Target, 6-carboxy-5,6,7,8-tetrahydropterin synthase from Bacillota: MGKISITKEFSWDMAHMLSDHRGLCSNLHGHTYRMQVQISRKNEGLLEDTLHSDGMVMDFSDLKAIVQRKIIEPLDHAFMFWCDTNDSVERQIAELLRSSGKKVATVKYRPTAEEMAASFFDDLTQELVDSDIVVDKIKIWETTTSFAEVIREV

Starting nanobody, numbered sequentially: QVQLQESGGGLVQAGGSLRLSCAASGNNVRLSLMGWYRQAPGKERELVASITYYGGAKYADSVKGRFTISRDNAKNTVYLQMNSLKPEDTAVYYCAAVGIYSSSGGKSPTDKYYYWGQGTQVTVSS

This is the structural model for those sequences.
Amino acid sequence: MGKISITKEFSWDMAHMLSDHRGLCSNLHGHTYRMQVQISRKNEGLLEDTLHSDGMVMDFSDLKAIVQRKIIEPLDHAFMFWCDTNDSVERQIAELLRSSGKKVATVKYRPTAEEMAASFFDDLTQELVDSDIVVDKIKIWETTTSFAEVIREV
Amino acid sequence: QVQLQESGGGLVQAGGSLRLSCAASGNNVRLSLMGWYRQAPGKERELVASITYYGGAKYADSVKGRFTISRDNAKNTVYLQMNSLKPEDTAVYYCAAVGIYSSSGGKSPTDKYYYWGQGTQVTVSS
Repeated sequence: MGKISITKEFSWDMAHMLSDHRGLCSNLHGHTYRMQVQISRKNEGLLEDTLHSDGMVMDFSDLKAIVQRKIIEPLDHAFMFWCDTNDSVERQIAELLRSSGKKVATVKYRPTAEEMAASFFDDLTQELVDSDIVVDKIKIWETTTSFAEVIREV
Repeated sequence: QVQLQESGGGLVQAGGSLRLSCAASGNNVRLSLMGWYRQAPGKERELVASITYYGGAKYADSVKGRFTISRDNAKNTVYLQMNSLKPEDTAVYYCAAVGIYSSSGGKSPTDKYYYWGQGTQVTVSS
């Protein structure tokens, strides 16, 4: 019996800099990010019905609400600041933006698509931990052709 | 592929403290959410605490203010500091973890959503 999953796509605009990168990504720049979130219901050891009693994995509006609150709203139109950066320029930009009342999203990881995908997977998994829902995959595009993805080990 | 080993359980008087540890070993798969569940006799397993890779912790209402979860990512180890223990905390405590990796890694499907440890008994006497 096969596993059934659903996927919802999200988008937001955000700026960052990869301050120790040897290419152009070390400059302050922005992307329109696109993200796919894939979820399914738990299967605890044996072949089970992977659908809720109403024939759904999860209502898309409920998934949308969680992702909007936990991920999109804090990041949309923000500057993503790596709090452990060694780059004084990145730190000064964040300080200027904060002191001017502009939106800054502070993170503990270098703000690559790979680290974002892993962190968002972590956050959503924790948010859903008391439910029958698991996160299978987070996929993030910085451009129309380039993506990073994180997949739950099955 | 990932193995979880708990330690630190035992018998303690009410009001006392214990510290549980759970070390993960195995491949180089990054562990995402880690946490502790417990199961008392005749009850379903319940989530006690969870912690994200970067330290975001959440707790069951019954343990808030008494228990603290932490993790050391360099050692792939998660800890549960249990203070002000009550007889109601008596249970087998299980470590759990979620593994993640890039799509290029390719893994065979399994029927499990979490890695689980063997469990460690915590008994709180009145």

Every structure and binding outcome described here was computed, not measured.

## Trial 1

T52I with S102Y appeared to have no effect on predicted binding, and neither was kept. In the binder's CDR2, I52 packed against target D122 and Q126 as threonine had. In CDR3, S102 had only grazed target E149, whereas tyrosine reached E114, A118 and V150. Losses elsewhere, including binder L33's backbone hydrogen bond to target D122, may have offset that gain.

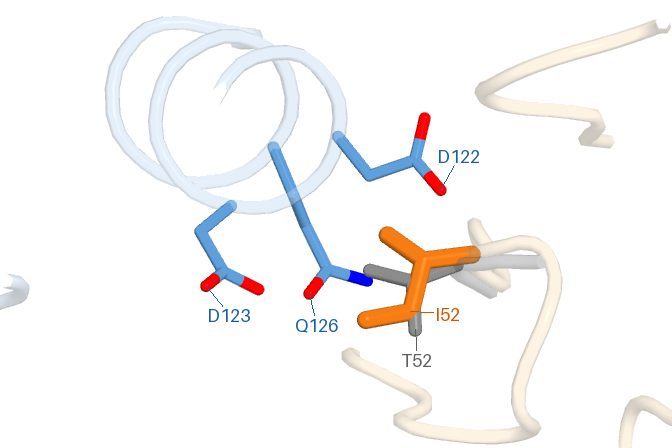
T52I near target D122, D123 and Q126, with the old side chain gray, the new one orange and target residues blue. In every panel, a dashed line is a polar contact in that particular model; the text counts only contacts that most of the models share.

## Trial 2

Predicted engagement by the S32H, S102M variant waned, and no reliable pose emerged. S32, in CDR1, had packed against target F121 and hydrogen-bonded to D122. A rigid histidine ring may have fitted poorly there, though methionine at the peripheral position 102 could also have contributed.

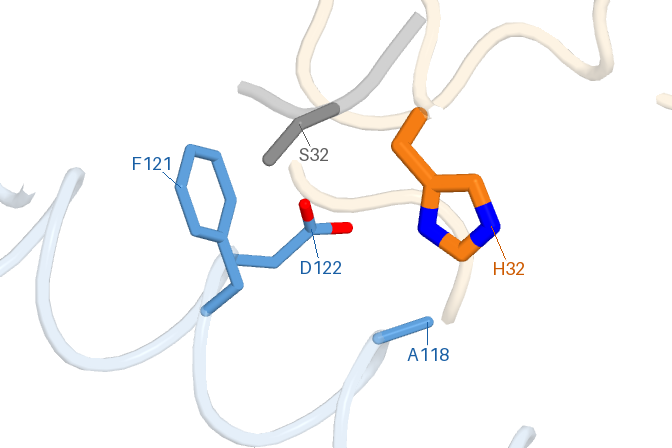
S32H near target A118, F121 and D122.

## Trial 3

With G99N and Y114F, both in CDR3, predicted binding held steady. Asparagine preserved glycine's backbone hydrogen bond to target E153 and added a further hydrogen bond and packing there, while binder V29 lost contact with that residue. F114 packed against target V129, which tyrosine had only brushed. The starting design remained the best so far.

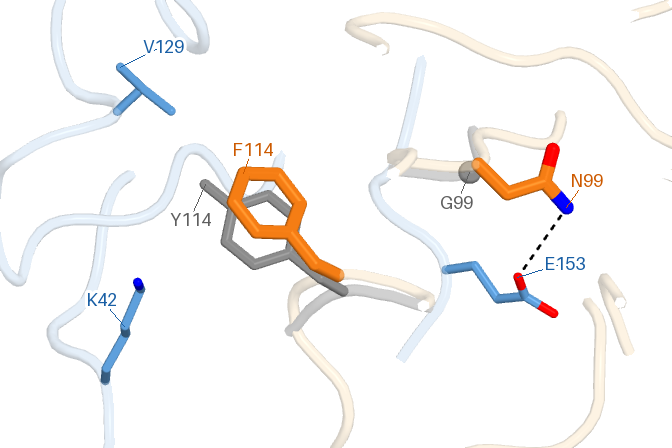
G99N and Y114F with target K42, V129 and E153.

## Trial 4

T52A, K112R and Y114D together were computed to be negative for binding, leaving the pose uncertain. Alanine shortened the side chain that had packed against target D122 and Q126, and aspartate placed a charge near hydrophobic target V129. Either seemed a likelier cause than the conservative edit at K112, which had lightly touched target R152.

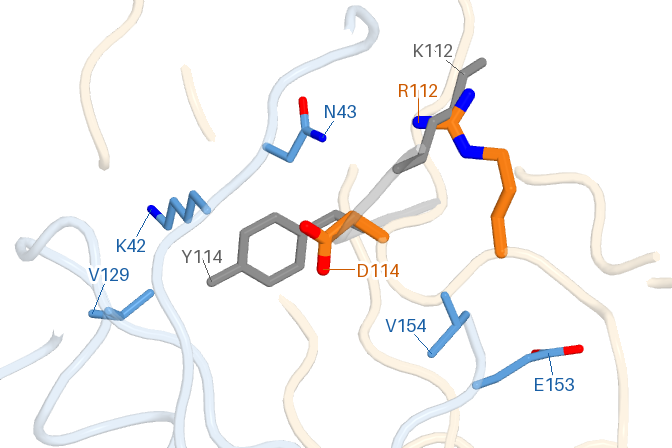
K112R and Y114D with target K42, V129 and E153.

## Trial 5

Carrying S32R and Y101F, the binder was predicted to bind better and became the best design so far. R32 still packed against target F121, but replaced serine's hydrogen bond to D122 with a salt bridge. It also packed against target A118 and D122 and hydrogen-bonded to the A118 backbone. F101 retained tyrosine's contacts with target I151 and E153, so arginine seemed the likelier source of the gain, although the edits were not separated. Binder R30 lost its salt bridge to target E115, and binder S103 its hydrogen bond and packing with E149.

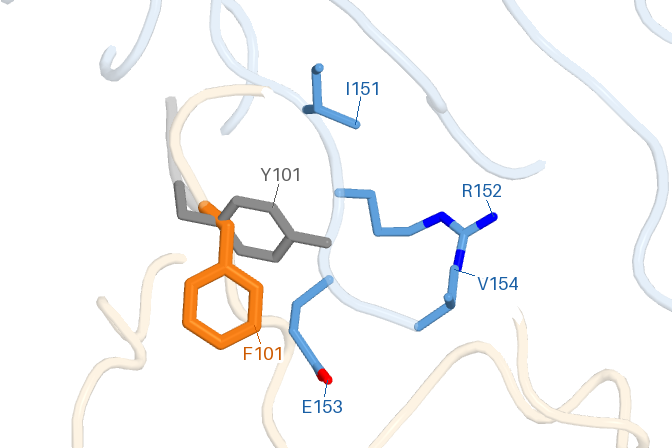
Y101F beside target I151, R152 and E153.

## Trial 6

According to the prediction, S50K, D111Y and Y115R made the binder far worse at holding the target, with no dependable pose. All three replaced hydrogen-bonding residues: S50 had bonded to target Q126, D111 to the backbone of target L47, and Y115 to target E153. Longer or bulkier side chains may have disrupted that geometry.

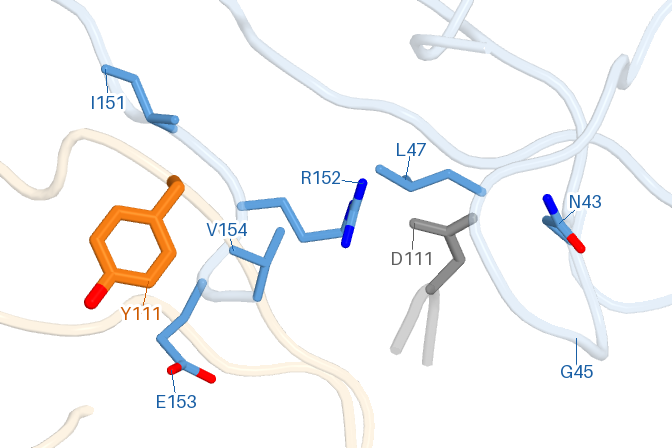
D111Y near target N43, G45 and L47.

## Trial 7

Y54F, S103G and K112E appeared to impair predicted binding severely, and the pose was unresolved. Y54, in CDR2, had packed against target K108 and Y109 and hydrogen-bonded to E115, a bond phenylalanine's ring could not supply. S103 and K112 had made only glancing contacts, but added loop flexibility or charge reversal could also have mattered.

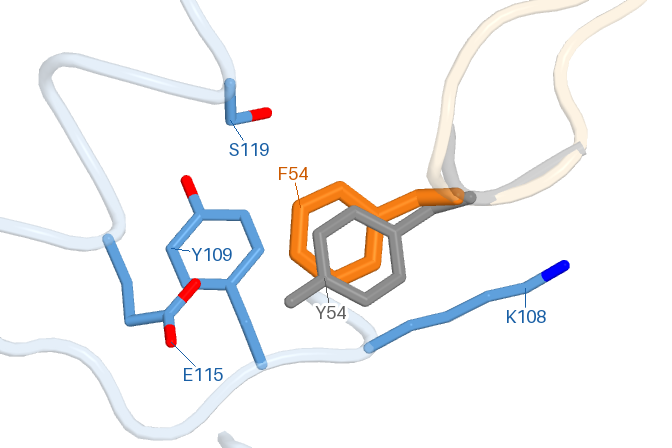
Y54F among target K108, Y109 and E115.

## Trial 8

Predicted engagement by the F101Y, Y113A, Y114F variant intensified, making it the best design so far. The restored Y101 kept the backbone hydrogen bond to target I151 and packing against E153, and now packed against I151 too. A113 only skimmed target K42, V134 and R152, where tyrosine had packed, while F114 settled against target V129.

Phenylalanine plausibly suited that hydrophobic spot, but Y114F had brought no net gain in trial 3. Removing bulk at 113 may have let CDR3 seat better, though the contacts did not establish this.

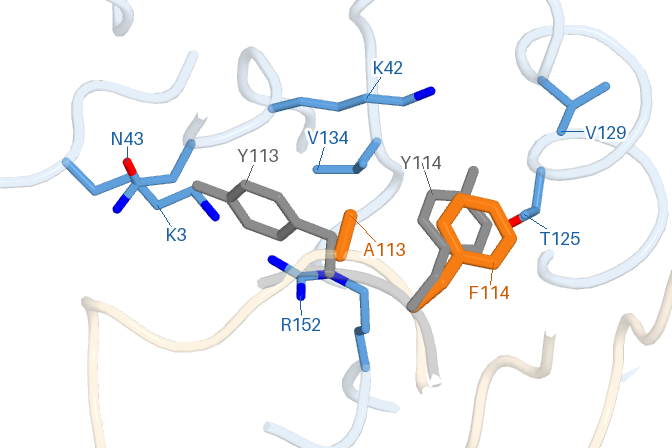
Y113A and Y114F with target K42, V129, V134 and R152.

## Trial 9

With S103T and K112E, predicted binding weakened sharply and no trustworthy pose remained. S103 had merely brushed target I151, and K112 had made a backbone hydrogen bond to target R152. Glutamate could in principle keep that bond, so the contacts did not explain the loss. Repulsion from this acidic part of the target was one possibility.

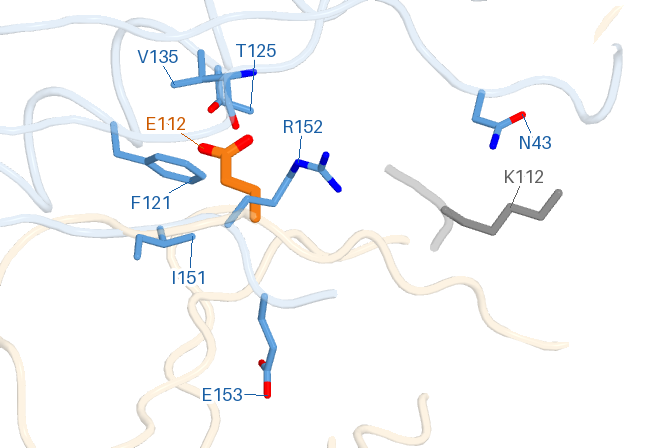
K112E near target I151, R152 and E153.

## Trial 10

The computed outcome for T52I with S103T was strongly negative for binding, without a settled pose. T52 had packed against target D122 and Q126, and S103 had grazed I151. Isoleucine had been tolerated in trial 1, so any penalty from it presumably depended on the surrounding sequence. S103T, shared with trial 9, was also a suspect.

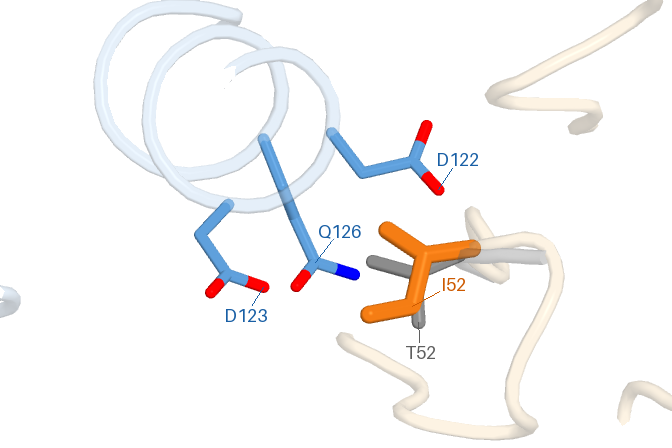
T52I beside target D122, D123 and Q126.

## Trial 11

Carrying T52I and T110A, the binder was predicted to bind far worse than the best design so far, and could not be placed with confidence. T110, in CDR3, had no stable target contact to lose. Suspicion therefore fell on the larger, nonpolar side chain at 52, facing polar target D122 and Q126.

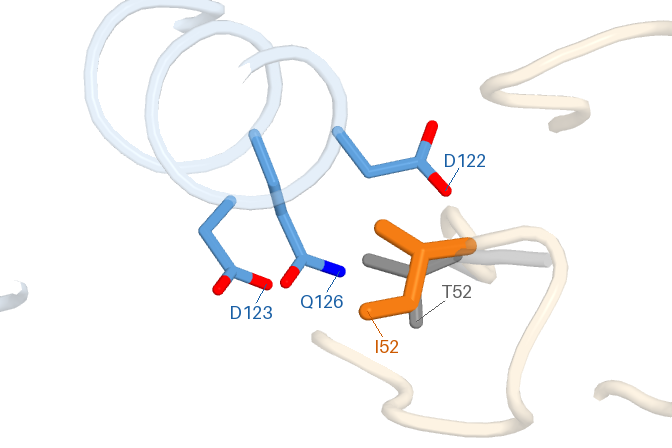
T52I and neighboring target D122, D123 and Q126.

## Trial 12

The prediction indicated that T52R and I100E made the binder much worse at holding the target, with its position unclear. I100, in CDR3, had covered target A118, F121, V150 and I151, a hydrophobic patch where burying glutamate would probably be costly. Arginine might have paired with target D122, but may have been too long for threonine's place.

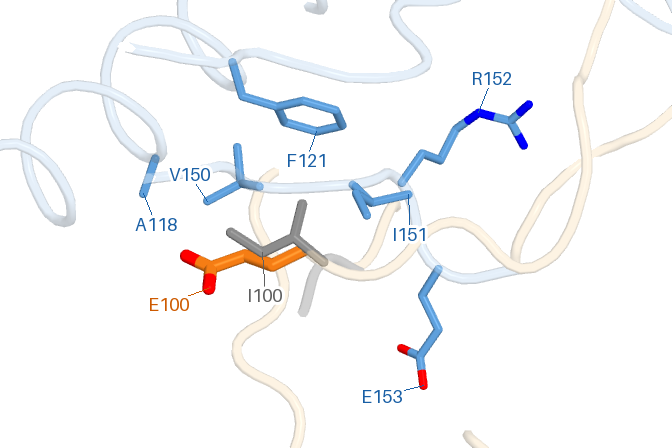
I100E with target A118, F121, V150 and I151.

## Trial 13

S50Q with Y101S appeared to impair predicted binding greatly, yielding no credible pose. Glutamine may have overshot the short reach from S50 to its hydrogen-bond partner, target Q126. Serine at 101 could still offer a backbone bond to target I151, but lacked the ring that had packed against I151 and E153.

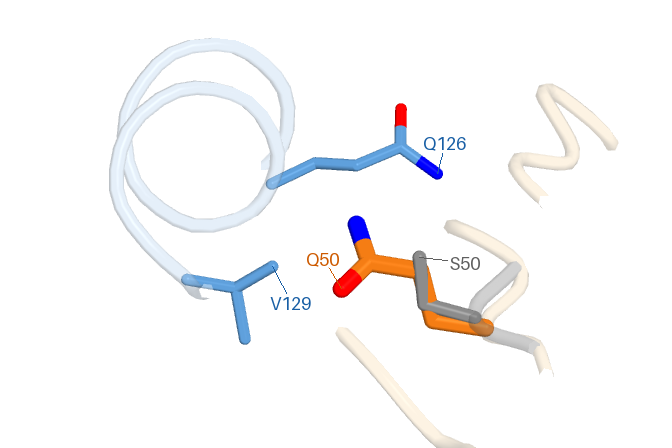
S50Q near target Q126 and V129.

## Trial 14

Predicted engagement by the S102P, Y115D variant waned steeply, and its pose was doubtful. S102 had only grazed target E149, but proline could have distorted the backbone next to binder Y101. Y115 had packed against target E153 and hydrogen-bonded to the V154 backbone. Aspartate removed its ring and probably repelled E153.

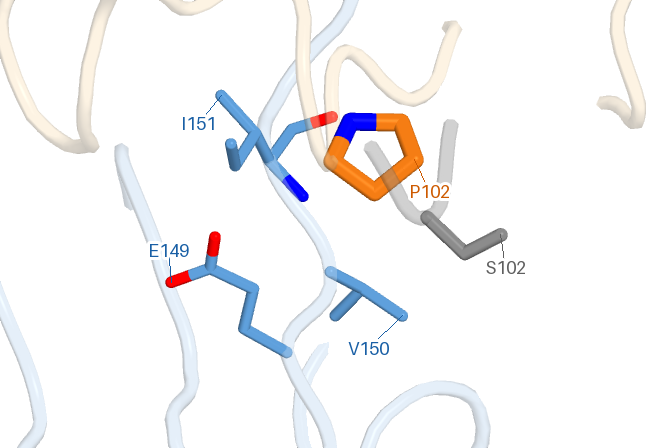
S102P beside target E149, V150 and I151.

## Trial 15

With N28T, T52I and K112E, predicted binding weakened greatly, again without a firm pose. N28, in CDR1, had made no lasting target contact, whereas T52 had packed against target D122 and Q126 and K112 had bonded to R152. T52I and K112E had each featured in earlier losses, but neither was tested alone.

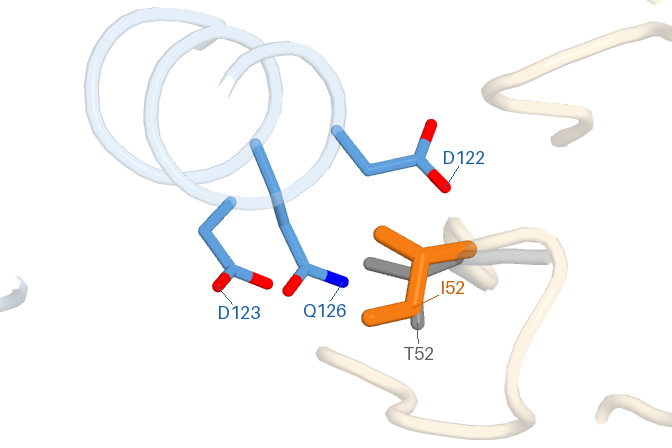
T52I at the site facing target D122, D123 and Q126.

## Trial 16

K58T, V98W and S108D were computed to be strongly negative for binding, leaving no convincing pose. Threonine could not reproduce K58's salt bridge to target E127, although it removed a like-charge approach to target K70. Tryptophan may have crowded target F121 and R152, against which V98 had packed. Aspartate added negative charge where S108 had brushed the target's last residue, V154.

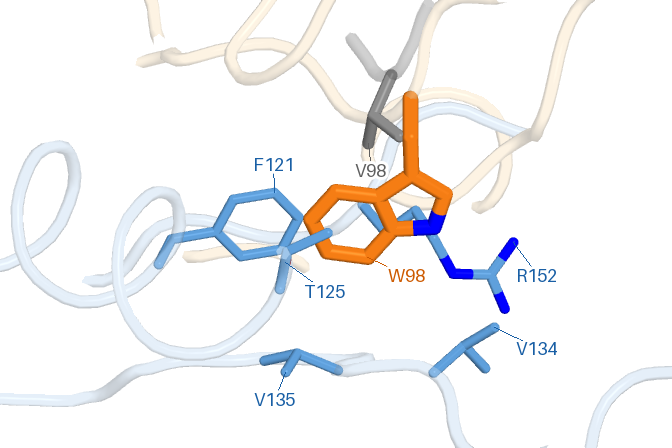
V98W among target F121, T125 and R152.

## Trial 17

Carrying K107R and T110A, the binder was predicted to bind better and became the best design so far. Position 107 stayed peripheral, its light contact shifting from target V154 to I151. A110 packed against target E153 and V154, where threonine had lacked steady contact, and binder K112 and Y115 also gained packing against V154. The smaller side chain may have let CDR3 close around the target's tail, though arginine's share was unknown.

Binder Y54 lost its hydrogen bond to target E115, suggesting that bond was dispensable. The result also pointed further toward T52I as the problem in trial 11.

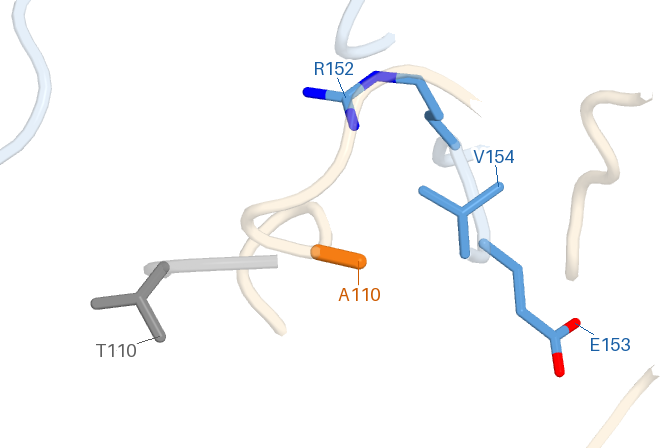
T110A beside target R152, E153 and V154.

## What the predictions favor

The best design overall came from trial 17 and differed from the start by S32R, K107R, T110A, Y113A and Y114F. It was predicted to bind far better than the start, with moderate confidence in its interface.

Final sequence: QVQLQESGGGLVQAGGSLRLSCAASGNNVRLRLMGWYRQAPGKERELVASITYYGGAKYADSVKGRFTISRDNAKNTVYLQMNSLKPEDTAVYYCAAVGIYSSSGGRSPADKAFYWGQGTQVTVSS

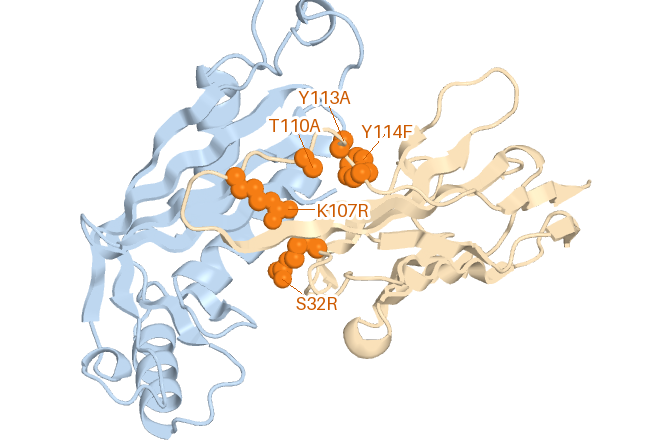
The final complex, with the target pale blue, the binder pale orange and side chains that differ from the start as orange spheres.

The predictions favored gripping two neighboring target surfaces. Along the helix spanning target A118 to V129, they favored binder arginine at 32 for D122, small polar residues at 50 and 52 beside Q126, lysine at 58 for E127 and phenylalanine at 114 against V129. Compact hydrophobic residues at 98 and 100 covered target F121, while Y54 rested on the target's K108 and Y109 loop.

Along the target's terminal strand, they favored backbone hydrogen bonds from binder 99, 101 and 112 to E153, I151 and R152, respectively. Aromatic rings at 101 and 115 packed against this stretch, and alanines at 110 and 113 accompanied gains.

The changes to avoid were less certain, because edits always came in groups. Predicted losses accompanied acidic residues at binder 100, 108, 112, 114 and 115, larger side chains at 50 and 98, histidine at 32, proline at 102, substitutions at 103 and most attempts to replace T52.